Researcher: The most distinctive residue of this site is an aspartate on a strand of the target, a DUF1659 domain-containing protein from Selenomonas.

The target sequence is: MPTIRSKQTTTLKITRVKGTSSTGKDTHDYVNLSVNPELEDGDVLSIGTKLSNLQQYPVDGISRIDASSLAEEH

The starting nanobody is: EVQLVESGGGLVQPGGSLRLSCAASGFTFYNNRAGWFRQAPGQEREFVAAIAMYSDGTDYSDSAEGRFTISRDNAKNTVYLQMNSLKPEDTGVYFCARKGIGGAGDAFDVWGQGTQVTVSS

The predicted pose of the binder on its target:
Amino acid sequence: MPTIRSKQTTTLKITRVKGTSSTGKDTHDYVNLSVNPELEDGDVLSIGTKLSNLQQYPVDGISRIDASSLAEEH
Amino acid sequence: EVQLVESGGGLVQPGGSLRLSCAASGFTFYNNRAGWFRQAPGQEREFVAAIAMYSDGTDYSDSAEGRFTISRDNAKNTVYLQMNSLKPEDTGVYFCARKGIGGAGDAFDVWGQGTQVTVSS
């Protein structure tokens, strides 16, 4: 039975530094935005970079998360 | 090859100023959060200041806040630490570091050799 994968969503995740301890350990939060799954990684990074400059917290990560459903074909 | 090279350390009297420089090759400070750390003899290395990737967001240790300023020149791929109102307790070796991405994403993973700062009468 073939396995079906449907590509459902792509999330641009921006990791922000919310605090830094005396030893340099960062605490984080995240901004998650839905983007077109057909974007290339370079385009996703470009969007994330521009958004990083529109907000006040230091950014130390830009990530792409793709999520899909899996099923067996009947 | 990824490298960081610090410069600008030296001997200075209390109340004086120094500007440290950290030049990078093999990566860009625009694409990596960078920081300054220091280590006094017999002490653990401690955080001083850091600057964000992509933007000019900064953070400082309590001891650095108000006296030290981290900055970045993207055209020269260089990070600076302006240190004002220096005190004897600021004495130590100052290291520039880059924060990694991916597997080492929560840790500073590339370090310079360090530059000595000595504050004494």

How do they meet?

Modeller: That aspartate, Asp26, forms salt bridges with the binder's Arg33 in CDR1 and Lys99 in CDR3, and Lys99 also pairs with target Asp60. Binder framework residues Phe37 and Phe47 cover target Gly24, while CDR2 lies along target Pro58 and Val59 and reaches a helix. Numbering is sequential along each chain. The structures, and the effect of every edit, are inferred from computation rather than measured.

Researcher: What does lysine in place of the binder's Arg33 do?

Modeller: It gives a poorer predicted binder. Arg33 lies against target Val17 and Asp60, hydrogen-bonds to Thr20 and pairs with Asp26. The mutant cannot be placed reliably, which suggests that positive charge alone does not replace arginine's broad, hydrogen-bonding tip.

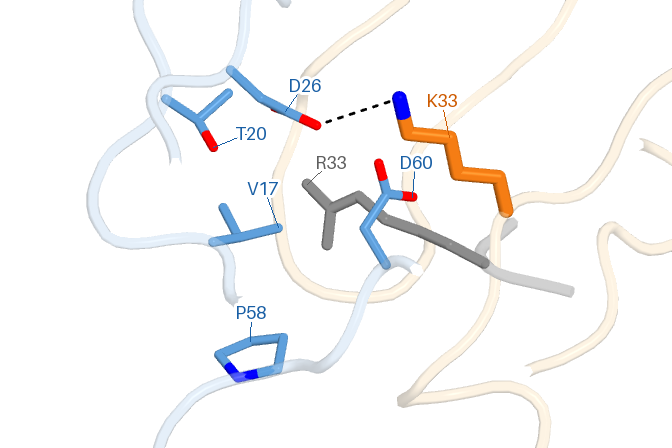
Lysine (orange) in place of binder Arg33 (gray), with target Val17, Thr20, Asp26 and Asp60 in blue. Here and below, any dashes link polar atoms that lie close in one sampled model; the text goes by what most predictions agree on, which may be fewer bonds.

Researcher: And threonine in place of Asp106, with isoleucine in place of Phe108?

Modeller: This CDR3 pair is predicted to be harmful. Asp106 rests on target His28, and Phe108 grazes target Gly24. The mutant's position is uncertain, so I cannot describe new contacts or say which edit is responsible.

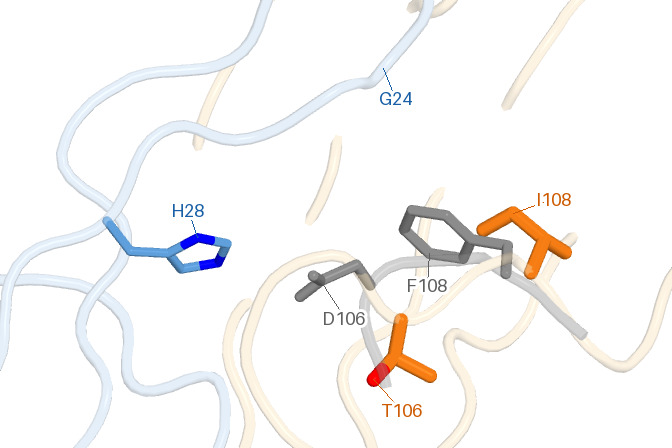
Threonine and isoleucine in place of binder Asp106 and Phe108, with target Gly24 and His28.

Researcher: What about proline in place of Asp56, arginine in place of Lys99 and glycine in place of Asp106?

Modeller: That mutant is a poorer predicted binder, with no dependable placement. Asp56 in CDR2 has no lasting target contact, but Lys99 bridges the target's aspartates and hydrogen-bonds to its His28, which binder Asp106 also touches. Either disturbing that cluster or changing loop flexibility could explain the loss.

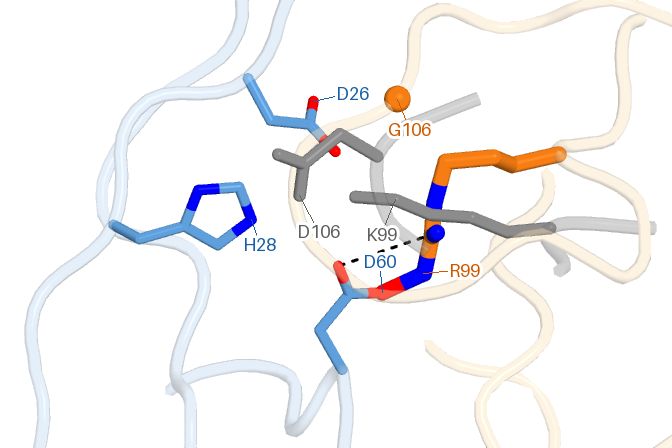
Arginine and glycine in place of binder Lys99 and Asp106, with target Asp26, His28 and Asp60.

Researcher: How does arginine in place of Phe108 fare?

Modeller: The edit is predicted to be harmful. A ring that brushes target Gly24 becomes a flexible, charged chain, and the complex is left uncertain. So light a contact does little to explain the result.

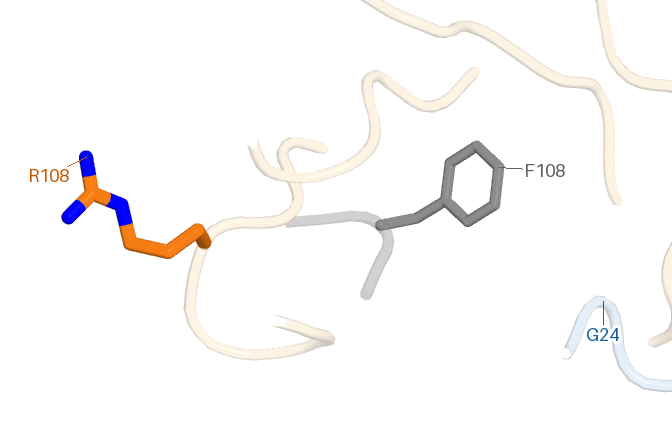
Arginine in place of binder Phe108, laid onto the earlier design's pose beside target Gly24.

Researcher: Suppose we have serine in place of Thr58, serine in place of Lys99 and proline in place of Asp106.

Modeller: Together they make a poorer predicted binder, so the start remains the incumbent, our best so far. Thr58 in CDR2 only skims target Pro58. No trustworthy arrangement emerges, but serine cannot supply Lys99's salt bridges, a plausible cost that this mutant does not isolate.

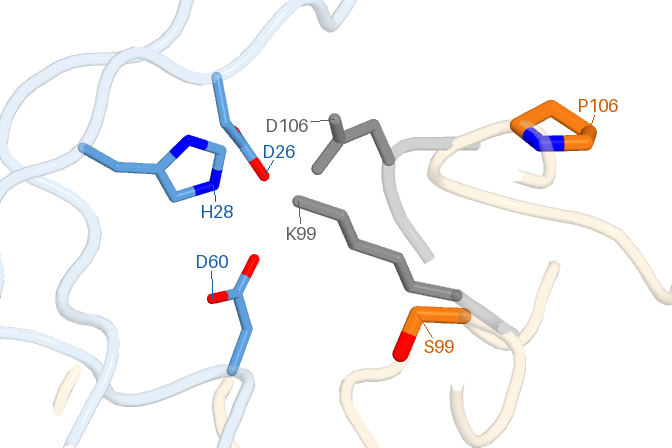
Serine and proline in place of binder Lys99 and Asp106, laid onto the earlier design's pose with target Asp26, His28 and Asp60.

Researcher: What happens with isoleucine in place of Gly57?

Modeller: This is a better predicted binder and becomes the incumbent. The CDR2 glycine hardly reaches target Pro58, whereas isoleucine nestles against Gln56, Tyr57 and Pro58 of that target loop. Its branched hydrocarbon probably buries surface that glycine leaves open.

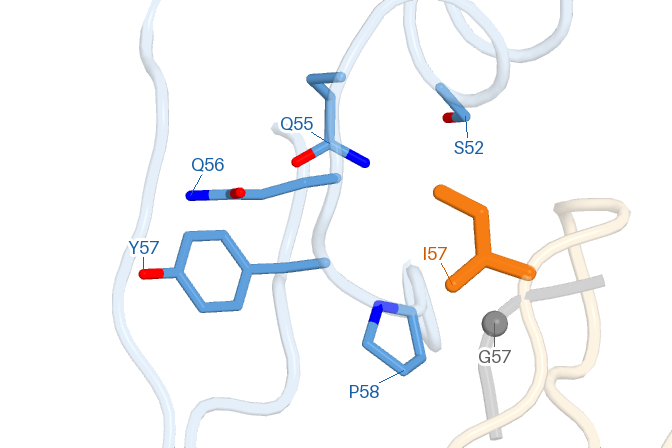
Isoleucine in place of binder Gly57, with target Gln56, Tyr57 and Pro58.

Researcher: And phenylalanine in place of Tyr30?

Modeller: It is predicted to be harmless, with no clear gain, so the incumbent stays. Neither ring holds a steady contact with the target from this CDR1 position, which fits the hydroxyl being dispensable.

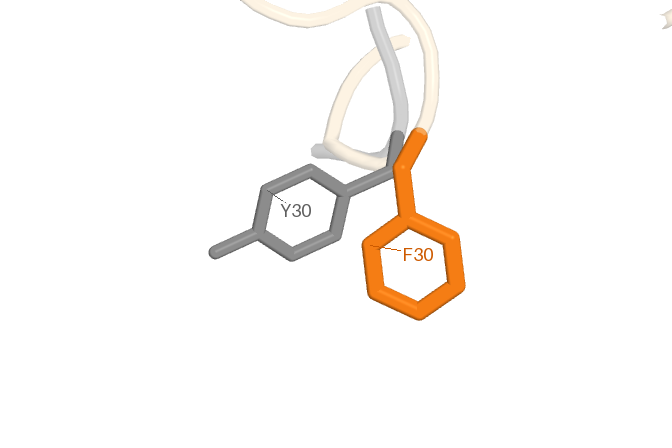
Phenylalanine in place of binder Tyr30, with no target residue near enough to draw.

Researcher: What about tryptophan in place of Ala52, with tyrosine in place of Asp106?

Modeller: The result is a far poorer predicted binder. In the incumbent, Ala52 in CDR2 sits against target Pro58, while Asp106 touches target Lys25 and His28 and makes a backbone hydrogen bond with Asp26. The mutant has no reliable fit. Crowding by either large ring is a possible cause.

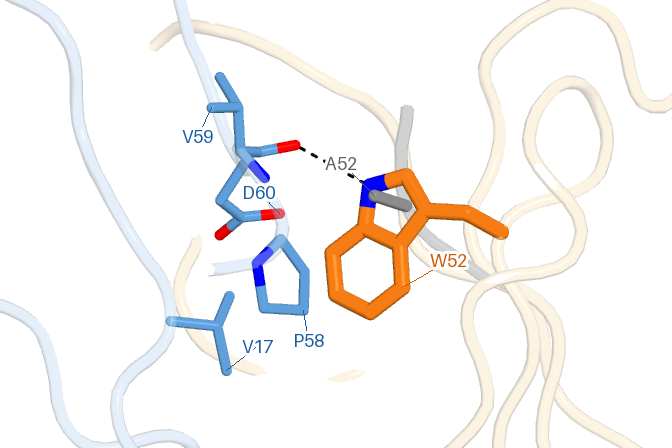
Tryptophan in place of binder Ala52, with target Val17, Pro58, Val59 and Asp60.

Researcher: Take asparagine in place of Arg33, arginine in place of Tyr54 and asparagine in place of Phe108.

Modeller: That combination is predicted to be very harmful, and its geometry is unresolved. It removes Arg33's charge beside target Asp26. It also puts a charge where Tyr54, in CDR2, covers nonpolar target Leu45, Val59 and Ile62, and replaces Phe108, which now rests on target Gly24 and bonds to its backbone. Any of these could contribute.

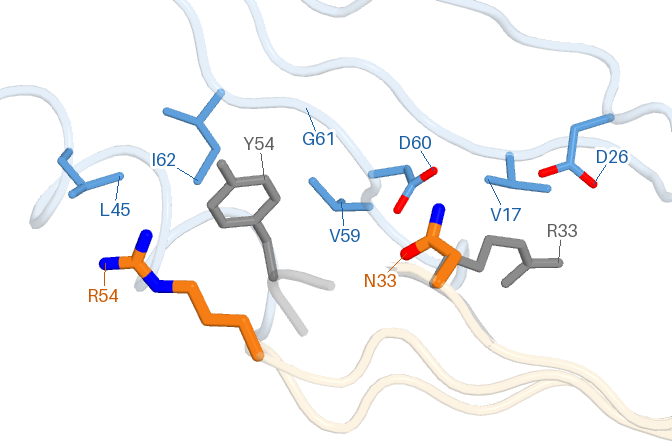
Arginine and asparagine in place of binder Tyr54 and Arg33, laid onto the earlier design's pose with target Asp26, Leu45, Val59 and Ile62.

Researcher: What does phenylalanine in place of Tyr30 do alongside tryptophan in place of Phe108?

Modeller: The pair is predicted to be helpful, and both are carried forward. Since the Phe30 edit alone changes little, tryptophan is the likely contributor. It hydrogen-bonds to the backbone of target Gly24, where phenylalanine offers packing and a bond between backbones. Elsewhere, binder Met53 gains contact with target Gly61, while binder Lys99 keeps its salt bridges but loses its packing and its bond to target His28. This mixed exchange does not fully explain the gain.

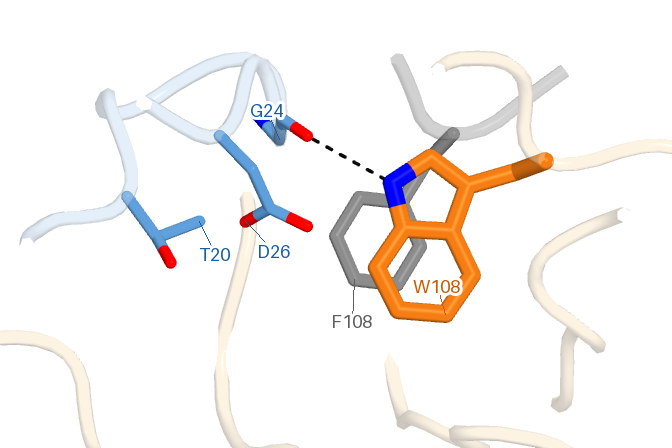
Tryptophan in place of binder Phe108, with target Thr20, Gly24 and Asp26.

Researcher: And arginine in place of Lys99 by itself?

Modeller: It makes a poorer predicted binder than the incumbent. Arginine retains the salt bridges to target Asp26 and Asp60 and adds packing against Asp26. Binder Phe47 gains contact with target Ser22, and binder Met53 loses target Gly61. With the charge pairing intact, the contacts offer no clear reason.

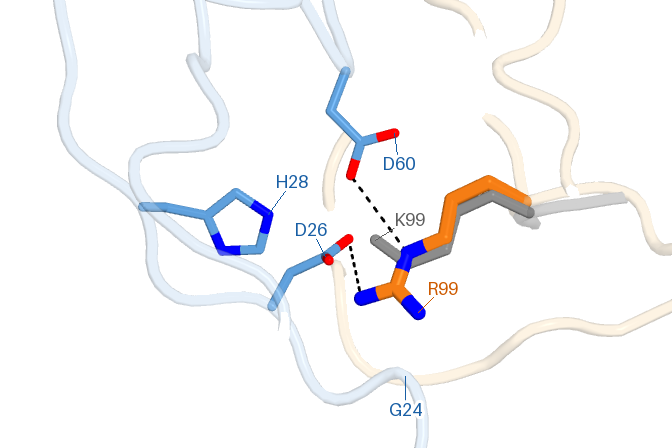
Arginine in place of binder Lys99, with target Asp26, His28 and Asp60.

Researcher: How about alanine in place of Arg33 and tyrosine in place of Asp106?

Modeller: This mutant is a much poorer predicted binder and cannot be positioned with confidence. Replacing Asp106 removes a negative charge now near target Asp26, but alanine cannot reproduce Arg33's bonds to target Thr20 and Asp26. Tyrosine at 106 also appears in an earlier large loss, so both edits are suspect.

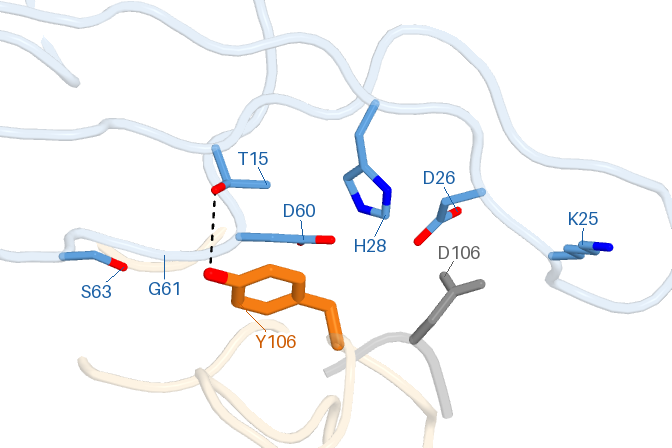
Tyrosine in place of binder Asp106, with target Lys25, Asp26, His28 and Asp60.

Researcher: Consider alanine in place of Met53, arginine in place of Lys99 and serine in place of Gly105.

Modeller: Together they give a better predicted binder, the new incumbent. Ala53 in CDR2 gives up methionine's packing on target Val59, Asp60 and Gly61 but keeps the backbone hydrogen bond to Val59. Arg99 presses against the target aspartates and preserves the salt bridges, while position 105 in CDR3 still has no steady partner. Binder Phe30 now reaches target Thr49, and binder Tyr54 reaches target Gly61. Perhaps the smaller residue at 53 lets the loops settle, but no edit can take sole credit.

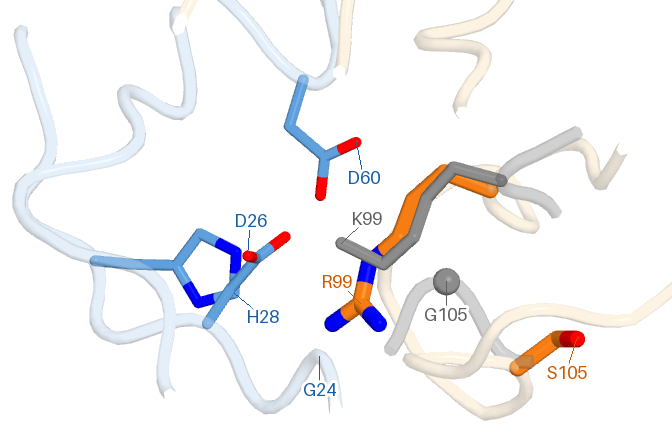
Arginine and serine in place of binder Lys99 and Gly105, with target Asp26, His28 and Asp60.

Researcher: What does arginine in place of Ser55 do?

Modeller: It is predicted to be very harmful. This CDR2 serine just brushes Ser52 and Asn53 on the target's helix, and with arginine no credible placement remains. There may be too little room for a long, charged chain.

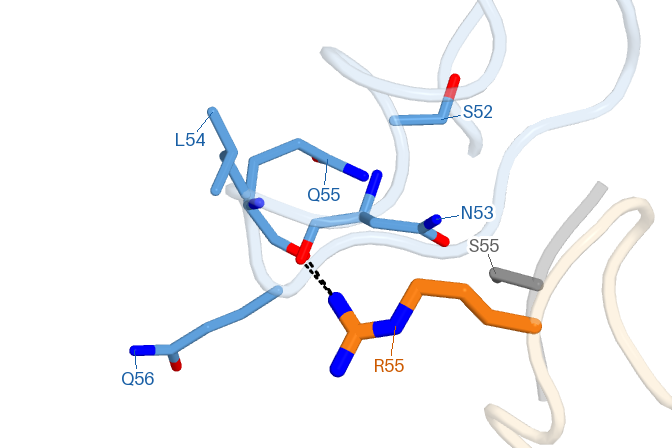
Arginine in place of binder Ser55, with target Ser52, Asn53 and Gln56.

Researcher: And lysine in place of Arg99?

Modeller: The reversal is predicted to be helpful and is kept. Lysine holds the salt bridges to target Asp26 and Asp60 without arginine's packing. Binder Gly102 gains a backbone hydrogen bond with Asp60, though binder Tyr54 loses target Gly61. Lysine thus comes out ahead in both direct comparisons, possibly because its slimmer tip fits better between the aspartates.

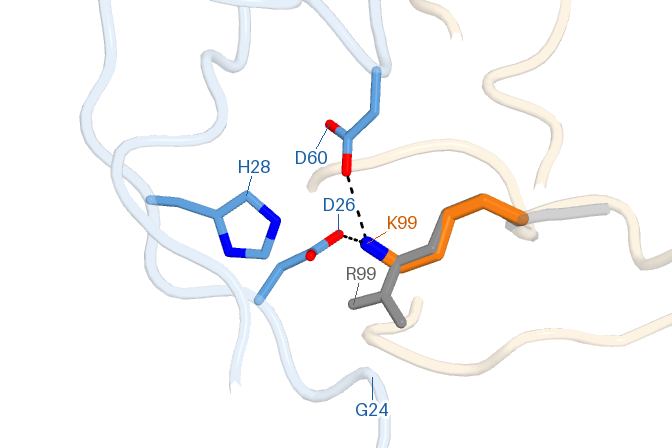
Lysine in place of binder Arg99, with target Asp26, His28 and Asp60.

Researcher: What about leucine in place of Tyr54, with threonine in place of Ser55?

Modeller: That is a poorer predicted binder. Tyr54 spans target Leu45, Thr49, Val59 and Ile62, with a backbone hydrogen bond to Asn53, whereas leucine keeps only Ile62. Threonine sits more closely against target Ser52 and Asn53, but binder Phe30 loses Thr49, and target Asp60 loses its packing with binder Arg33 and its bond to binder Gly102. The missing ring is the likelier cause, though the edits are not separated.

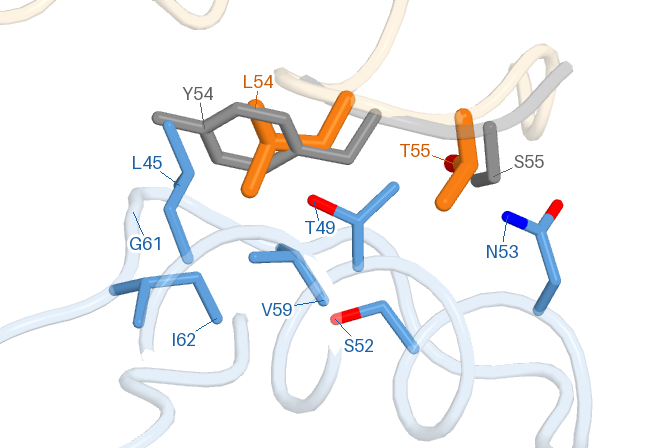
Leucine and threonine in place of binder Tyr54 and Ser55, with target Leu45, Thr49, Ser52, Asn53 and Ile62.

Researcher: Which design ranks highest overall?

Modeller: The incumbent carrying Phe30, Ala53, Ile57, Ser105 and Trp108, with lysine back at 99. It is a far better predicted binder than the start, and its interface is modelled with confidence.

Its sequence is: EVQLVESGGGLVQPGGSLRLSCAASGFTFFNNRAGWFRQAPGQEREFVAAIAAYSDITDYSDSAEGRFTISRDNAKNTVYLQMNSLKPEDTGVYFCARKGIGGASDAWDVWGQGTQVTVSS

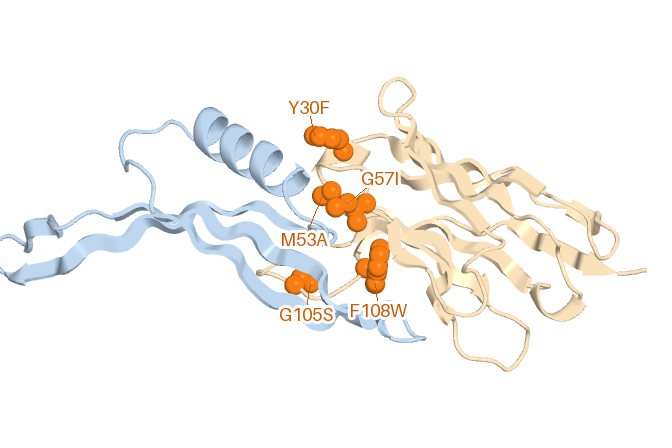
The whole final complex, target pale blue and binder pale orange, with side chains that differ from the start as orange spheres.

Researcher: So what does this target want from a binder?

Modeller: The predictions favor particular positive side chains facing target Asp26 and Asp60: arginine at binder position 33 and lysine at 99. In CDR2 they favor Tyr54 across the nonpolar patch by the target's helix and Ile57 against the loop around target Pro58. Alanine suffices at binder position 53, where the backbone makes the bond. Around target Gly24 they favor aromatic residues, the binder's Phe37, Phe47 and Trp108, although the framework pair is never varied.

They argue against exchanging lysine and arginine at binder positions 33 and 99, and against arginine at 55 or 108. Keeping the binder's small Ala52, its Asp106 and the ring of Tyr54 also looks prudent, though that evidence comes only from mutants with several edits.